A minibinder for a bacterial BlaI/MecI family repressor

The starting design is an 80-residue minibinder that lays two helices against a bacterial transcriptional repressor of the BlaI/MecI family, or possibly one domain of it. All structures and binding outcomes here are computed, and none has been checked by experiment.

Target sequence: MSADTSQLSRRERQIMDVVYHRGGATATEVYDEMPDAPTRTAVRTFLRILEEKGYVEHKKLGREFVYRPTRPRGIEGRSALRHVLQTFFDGSLERAVGAYLHGPGAKPDARELKRIASLIREAKKQQQRPQHAGEPRVAPPKRGGAAPRQPTDLPHVEHA

Starting binder sequence: SKKEKEQEELEKKEAADLVEAMEQYENEPLSTQRRLVKNFAADVKNPKRIYEYLEEKEGVDPALKAKILKFIGEFIEENA

Here is the predicted structure of the unmutated complex.
Amino acid sequence: MSADTSQLSRRERQIMDVVYHRGGATATEVYDEMPDAPTRTAVRTFLRILEEKGYVEHKKLGREFVYRPTRPRGIEGRSALRHVLQTFFDGSLERAVGAYLHGPGAKPDARELKRIASLIREAKKQQQRPQHAGEPRVAPPKRGGAAPRQPTDLPHVEHA
Amino acid sequence: SKKEKEQEELEKKEAADLVEAMEQYENEPLSTQRRLVKNFAADVKNPKRIYEYLEEKEGVDPALKAKILKFIGEFIEENA
Repeated sequence: MSADTSQLSRRERQIMDVVYHRGGATATEVYDEMPDAPTRTAVRTFLRILEEKGYVEHKKLGREFVYRPTRPRGIEGRSALRHVLQTFFDGSLERAVGAYLHGPGAKPDARELKRIASLIREAKKQQQRPQHAGEPRVAPPKRGGAAPRQPTDLPHVEHA
Repeated sequence: SKKEKEQEELEKKEAADLVEAMEQYENEPLSTQRRLVKNFAADVKNPKRIYEYLEEKEGVDPALKAKILKFIGEFIEENA
């Protein structure tokens, strides 16, 4: 089952947003912070269903149940990551990774960099999976005089 | 009375919330849909009043309304 919240209803997603923002929330806190909140009855019902689905767990703290997410905020953030890529990096994962690795702040350690490199190698293998292993190769279509474009020197200069 | 009017408005909003929730749950397993309705019914002050408001509520898909009423009815019978 996918870990992102795109499989949740709109109300469930709104509730999870509050729970993630606070790092844990009572039903009252969810109700008070939801945009266009439904009735308190509906909020409590959705929190119970979300717990049954495994998205939150509760802990009694004083006299109230506090619901906390069962998954790290980062695991659910795939849609948010896509949005950041589109908004700030023109959909370019390369630009985003470059900004992260060369920017200020904490950097991944060597183990994490090795794991990332492995993920990239796996992704490259999947995109380059040979089609020739069981299929006859068709000759490339003839292109009148066009030289192959070389993307190895990508002209991503910001000025024309 | 003021308290009674406030309770009636709450129950109408609760019924509307339940319809909205069930519309969003169209693709959930039927057992999950039943559990949503029964959890909701257990948490309202008077599930029979919610049932009555839903029966008369306009603008609800008839098949959806029938399903919600069936599940609330099951809750009411189980707790009679």

On the binder's first helix, Lys13, Glu14 and Asp17 gather around target Thr39, while Glu20, Ala21, Gln24 and Tyr25 reach target residues Ser9 to Glu12, Phe46 and Ile49. Binder Glu28, in the following loop, pairs with target Lys53. From the second helix, binder Arg35, Leu36, Asn39, Phe40 and Asp43 meet the target helix that spans Thr41 to Lys53. Each step makes one replacement in the working design, the best binder found up to that point.

Step 1. Q: What is the predicted verdict on Leu10Lys: tighter, looser or the same binding? A: Looser. Binder Leu10, on the first helix, only grazes target Thr39, and lysine makes no lasting contact. So small a loss hardly explains the result, though an added positive charge may be unwelcome near this arginine-rich face of the target.

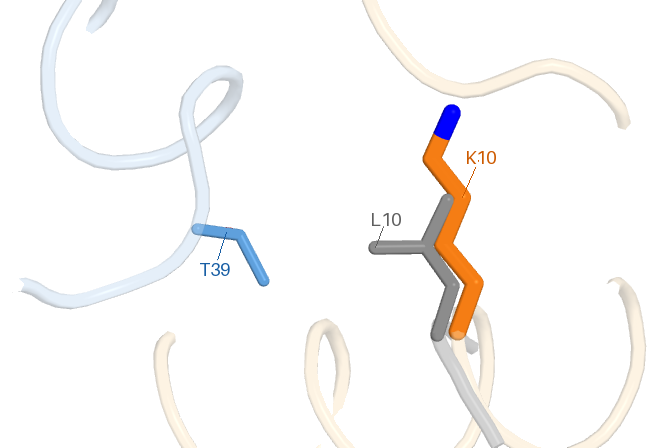
Leu10Lys beside target Thr39, with the old side chain in gray, the new one in orange and target residues in blue. Throughout, dashed lines are the polar contacts of just the one model drawn; only those that persist from model to model count as bonds in the text.

Step 2. Q: What would you expect if Phe40Gln were applied to the binder? A: Expect much weaker binding. Binder Phe40, on the second helix, rests its ring against target Thr41, Ala42 and Thr45. With glutamine there, the complex cannot be modelled reliably. The methyl groups of these small target residues probably need a broad nonpolar partner, which a flexible amide cannot supply.

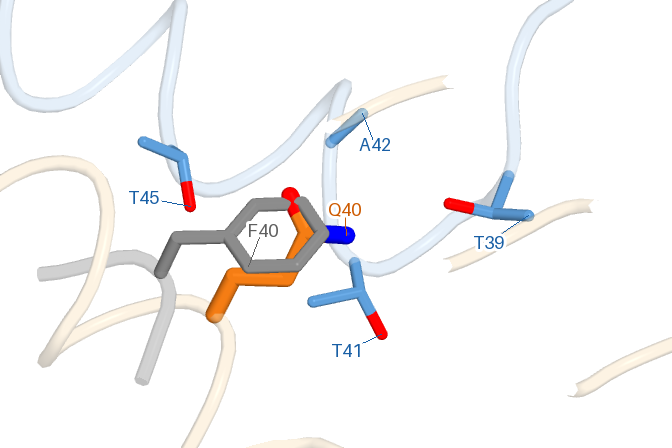
Phe40Gln with target Thr39, Thr41, Ala42 and Thr45.

Step 3. Q: Should the Glu9Lys variant bind the target worse than the working design? A: No, it is predicted to bind about the same. Neither side chain at this first-helix position keeps in touch with the target, which plausibly explains why the charge can be reversed. Binder Leu36 loses its contact with target Thr45 at no evident cost. The replacement is not carried forward.

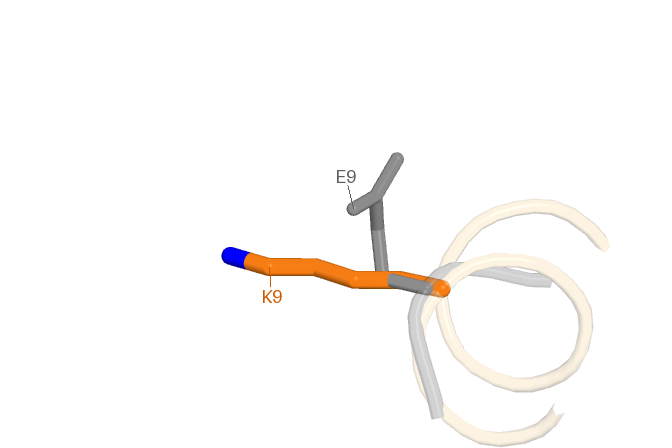
Glu9Lys, with no target residue near enough to be drawn.

Step 4. Q: Does the Glu28Tyr variant hold onto the target as well as before? A: No, its predicted hold is far weaker. Binder Glu28, in the loop, forms a salt bridge with target Lys53, although it also lies near the like charge of target Glu12. Tyrosine removes that repulsion but can only lean against Lys53. Binder Asp17 also stops packing against target Thr39, and binder Tyr25 against target Glu12. The salt bridge seems to be worth more than the repulsion costs.

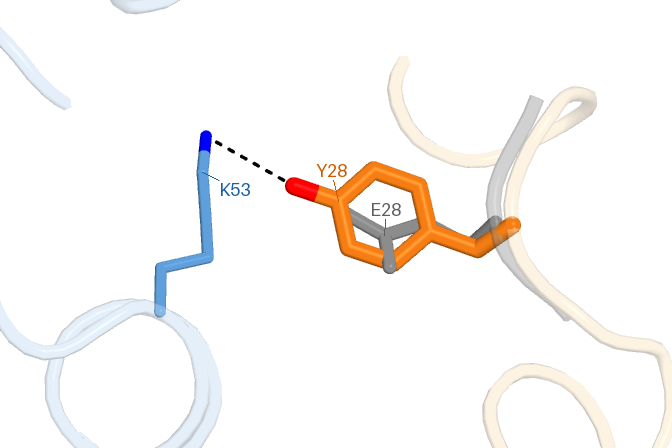
Glu28Tyr with target Lys53, the old binder laid onto the new pose.

Step 5. Q: Hypothetically, would Asp17Arg make this binder worse or better at binding? A: Far worse, by prediction. Binder Asp17, on the first helix, nestles against target Pro38, Thr39 and Ala42, and hydrogen-bonds to both the backbone and the side chain of Thr39. The arginine variant finds no dependable placement. A long, positive donor is probably a poor stand-in for a short acceptor here.

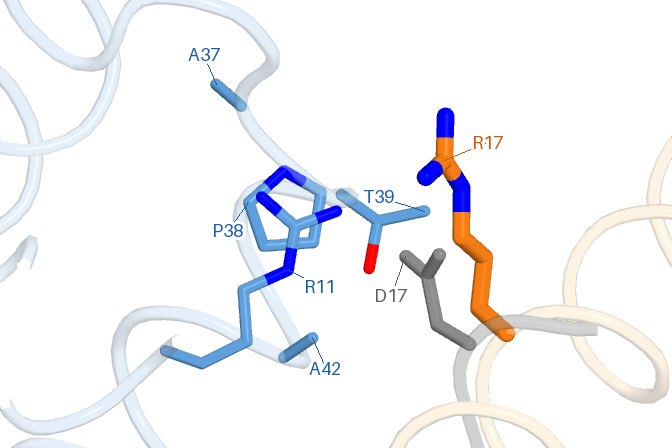
Asp17Arg with target Arg11, Ala37, Pro38, Thr39 and Ala42.

Step 6. Q: After Glu14Ser, how well is this binder predicted to bind? A: Much less well than before. Binder Glu14, a helical turn from Asp17, lies along target Thr39 and Thr41 and hydrogen-bonds to Thr41. With serine, the binder's position becomes uncertain. Serine can form hydrogen bonds too, but is probably too short to reach that partner or cover the threonines.

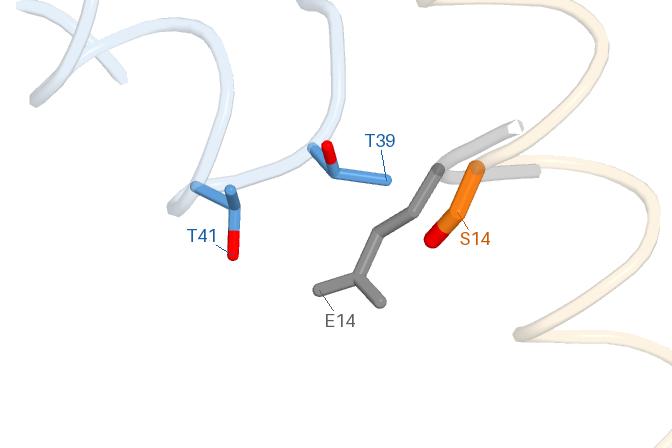
Glu14Ser with target Thr39 and Thr41.

Step 7. Q: What is the predicted verdict on Gln24Glu: tighter, looser or the same? A: Tighter. Binder Gln24, late in the first helix, touches target Ser9 and hydrogen-bonds to it and to the backbone of target Arg10 and Arg11. Glutamate trades these contacts for a salt bridge with Arg10. It has nearly the same shape as glutamine, so the gain likely comes from placing a negative charge beside the target's arginines. Gln24Glu joins the working design.

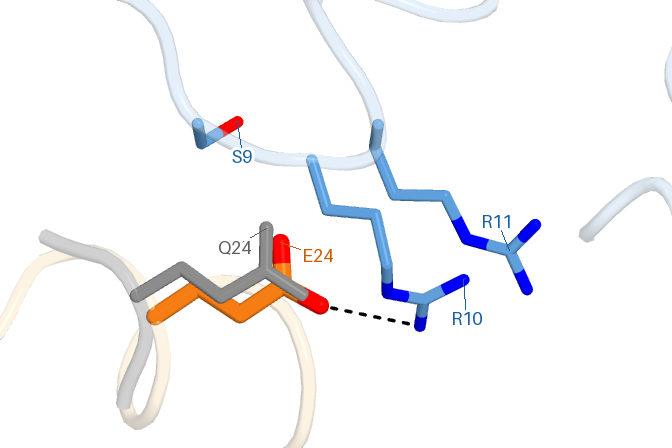
Gln24Glu with target Ser9, Arg10 and Arg11.

Step 8. Q: What would you expect from Asp17Glu? A: Expect much weaker binding. No trustworthy model of the complex emerges, even though the charge is preserved. The extra methylene probably pushes the carboxylate past the spot where binder Asp17 bonds to target Thr39, so a negative charge alone appears insufficient.

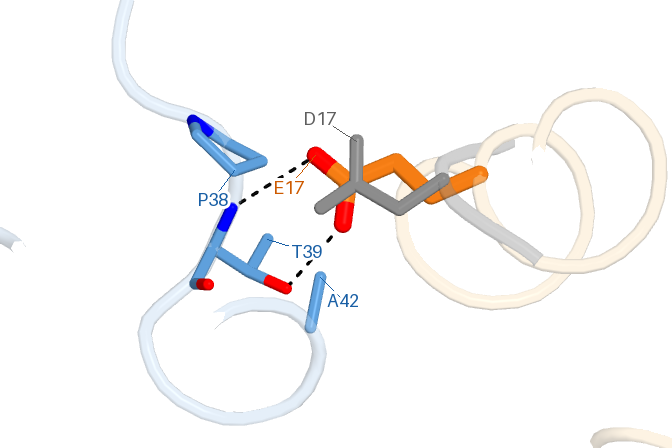
Asp17Glu with target Pro38, Thr39 and Ala42.

Step 9. Q: Should the Asp17Gln variant bind worse than the working design? A: Yes, it is predicted to be far worse. Glutamine is both longer than aspartate and uncharged, and the binder again lacks a reliable placement. As with glutamate, the longer chain may not fit the space that binder Asp17 fills beside target Pro38, Thr39 and Ala42.

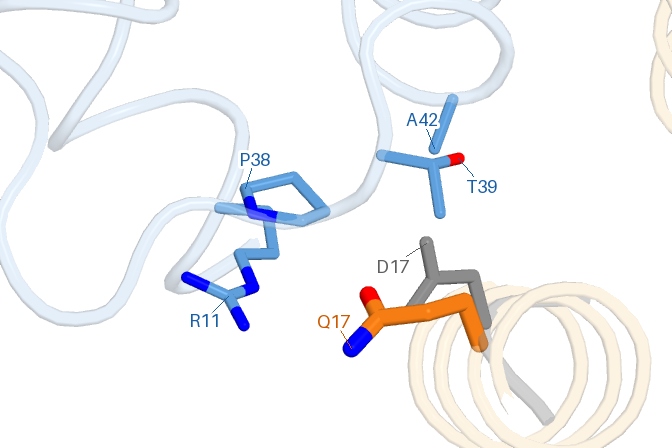
Asp17Gln with target Arg11, Pro38, Thr39 and Ala42.

Step 10. Q: Does the Phe40Val variant still hold onto the target as well? A: No, it holds far less well in the prediction. Valine keeps the contact with target Thr41 but misses Ala42 and Thr45. Binder Tyr25, Asn39 and Asp43 pick up contacts with target Phe46, Thr45 and Thr41 respectively, while binder Glu14 and Asp17 lose some of their packing. Taken with the glutamine result, this suggests that binder position 40 needs bulk as well as nonpolar character.

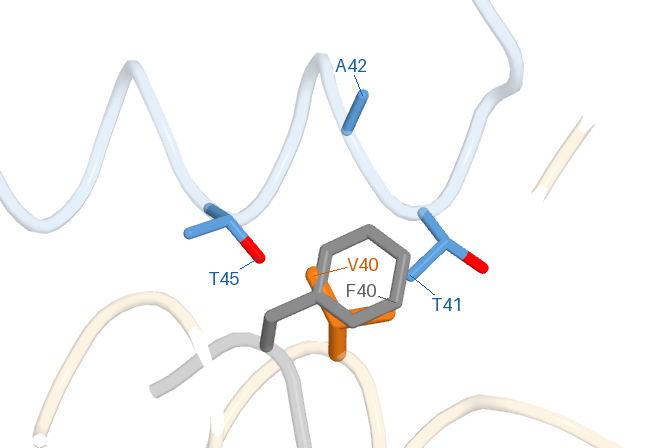
Phe40Val with target Thr41, Ala42 and Thr45.

Step 11. Q: Hypothetically, would Leu10Arg make binding worse or better? A: Much worse, according to the model. Like lysine, arginine gives up binder Leu10's light touch on target Thr39 and finds no stable partner. Both results fit a penalty for positive charge at this position, but the contacts do not account for so large a drop.

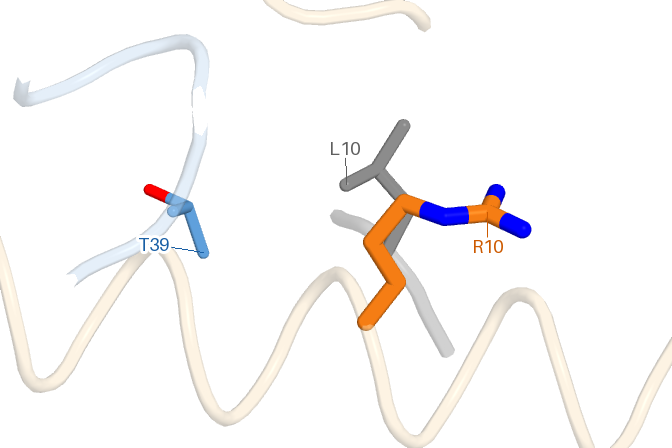
Leu10Arg beside target Thr39.

Step 12. Q: After Asp17Tyr, how well does this binder bind? A: Probably far less well, the prediction says. Tyrosine still lies against target Pro38 and Thr39 and hydrogen-bonds to the backbone of target Ala37, but the bonds to Thr39 and the contact with Ala42 are gone. Elsewhere, binder Glu24 bonds to the backbone of target Arg11, binder Asp43 meets target Thr41, and binder Leu36 leaves target Thr45. The new contacts apparently cannot make up for aspartate's grip on Thr39.

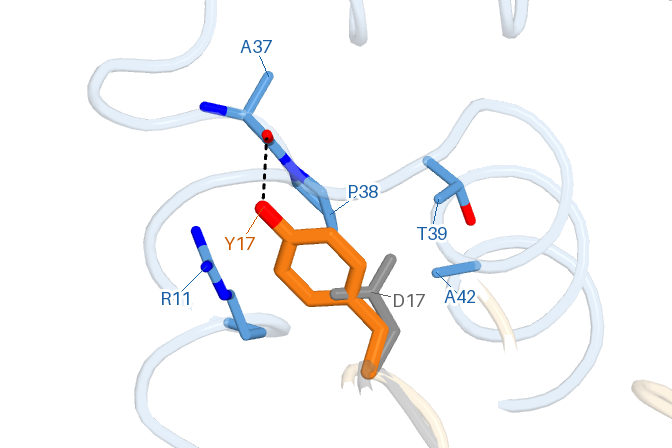
Asp17Tyr with target Arg11, Ala37, Pro38, Thr39 and Ala42, the old binder laid onto the new pose.

Step 13. Q: What is the predicted verdict on Arg35Asn: tighter, looser or the same? A: About the same. On the second helix, binder Arg35's salt bridge with target Glu52 becomes a hydrogen bond from asparagine, and binder Leu36 slips off target Thr45. A neutral donor seems to serve Glu52 about as well as a charged one. The working design keeps Arg35.

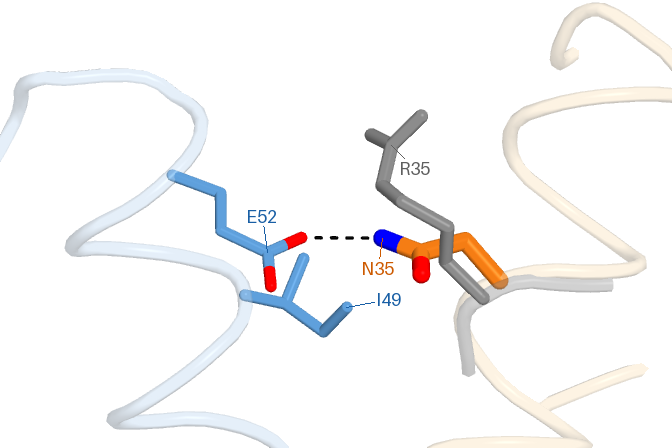
Arg35Asn with target Ile49 and Glu52.

Step 14. Q: What would you expect from Lys13Phe? A: Expect roughly unchanged binding. In the working design, binder Lys13 on the first helix only brushes target Thr39, and phenylalanine does no more. Binder Phe40 loses touch with target Thr45 without an evident penalty. Position 13 seems too peripheral for a ring to add useful packing, and Lys13 stays.

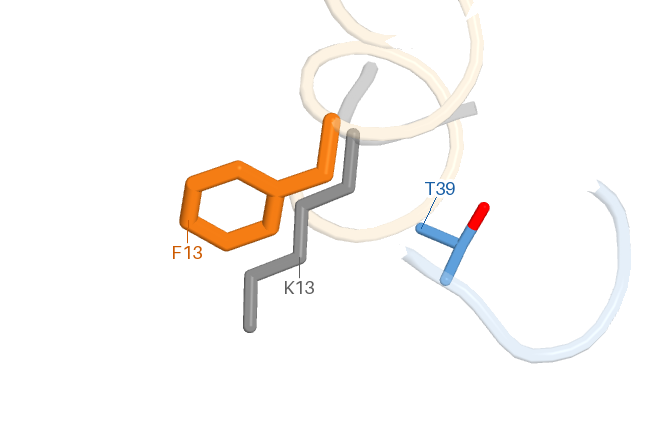
Lys13Phe beside target Thr39.

Step 15. Q: Should the Asp17Asn variant bind worse than the working design? A: Yes, far worse is the prediction. Asparagine nearly matches aspartate in size, yet the complex cannot be modelled with confidence. It lacks the charge and swaps an acceptor oxygen for a donor group, which probably spoils the bonding to target Thr39. Set beside the glutamate result, this implies that binder position 17 needs both short reach and a carboxylate.

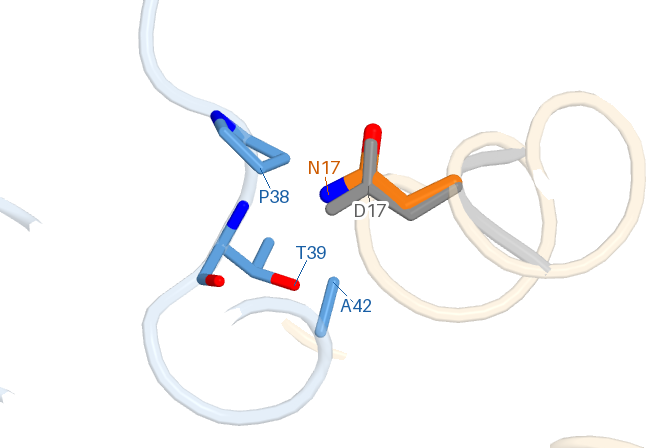
Asp17Asn with target Pro38, Thr39 and Ala42, the variant laid onto the earlier design's pose.

Step 16. Q: Does the Glu20Trp variant hold onto the target as well as before? A: No, it is predicted to hold far less well. Binder Glu20, on the first helix, forms salt bridges with target Arg10 and Arg11 in the working design. Tryptophan instead presses against Arg11 and target Phe46, while binder Tyr25 gains packing with Phe46 and binder Arg35 with target Glu52. Pairing with the arginines' charge appears to matter more than this added surface.

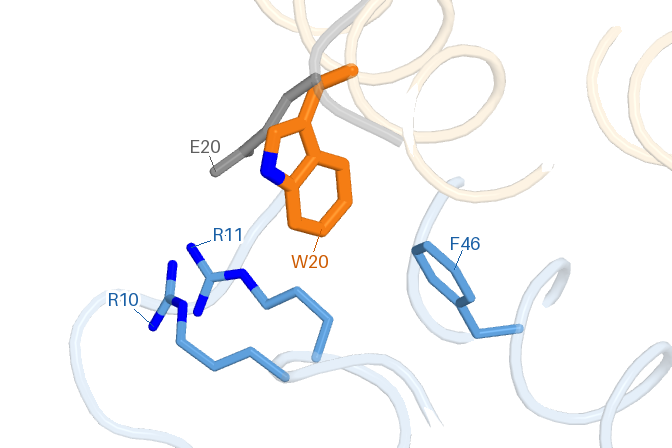
Glu20Trp with target Arg10, Arg11 and Phe46.

Step 17. Q: Hypothetically, would Asn39Tyr make this binder worse or better at binding? A: Better, by prediction. Binder Asn39, on the second helix, hydrogen-bonds to target Glu52 and has a backbone hydrogen bond with target Arg48. Tyrosine loses the latter but still bonds to Glu52, and lays its ring against Arg48, Ile49 and Glu52. Binder Arg35 also gains packing with Glu52, and binder Asp43 with target Thr41. The ring likely helps by covering nonpolar surface while the hydroxyl retains a polar partner. Asn39Tyr joins the working design.

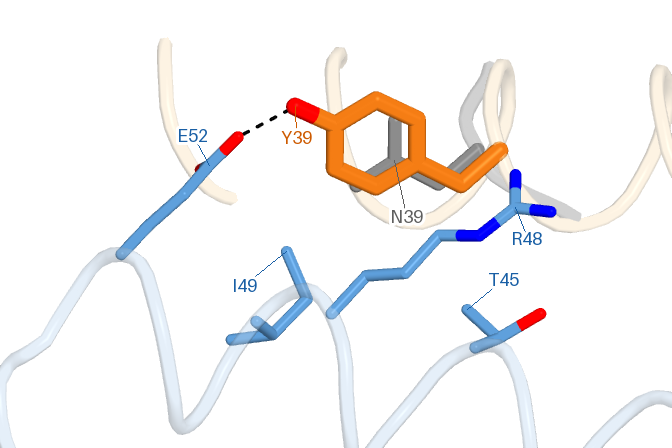
Asn39Tyr with target Thr45, Arg48, Ile49 and Glu52.

The best design overall carries Gln24Glu and Asn39Tyr. It is predicted to bind far better than the starting design, and its interface is modelled with confidence.

Final binder sequence: SKKEKEQEELEKKEAADLVEAMEEYENEPLSTQRRLVKYFAADVKNPKRIYEYLEEKEGVDPALKAKILKFIGEFIEENA

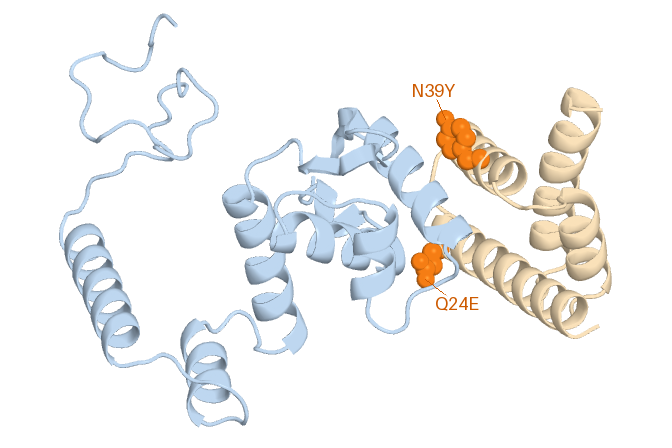
The whole final complex, with the target in pale blue, the binder in pale orange and the side chains changed by Gln24Glu and Asn39Tyr as orange spheres.

What does this target want from a binder? Around target Thr39 and Thr41, the predictions favor precisely placed carboxylates: aspartate at binder position 17, where every alternative tried fares far worse, and glutamate at 14. They also favor glutamates at binder positions 20 and 24, facing target Arg10 and Arg11, and at 28, facing target Lys53. Along the target helix they favor aromatic rings, with binder Phe40 over target Thr41 and Ala42, and binder Tyr39 over target Arg48 and Ile49, its hydroxyl able to bond to target Glu52.

Binder positions 9, 13 and 35 tolerate the replacements tried, while Ala21, Tyr25, Leu36 and Asp43 touch the target but are untested. The predictions argue against lysine or arginine in place of binder Leu10, a small or polar side chain at 40, a shortened one at 14, and trading the salt bridges at 20 or 28 for aromatic bulk.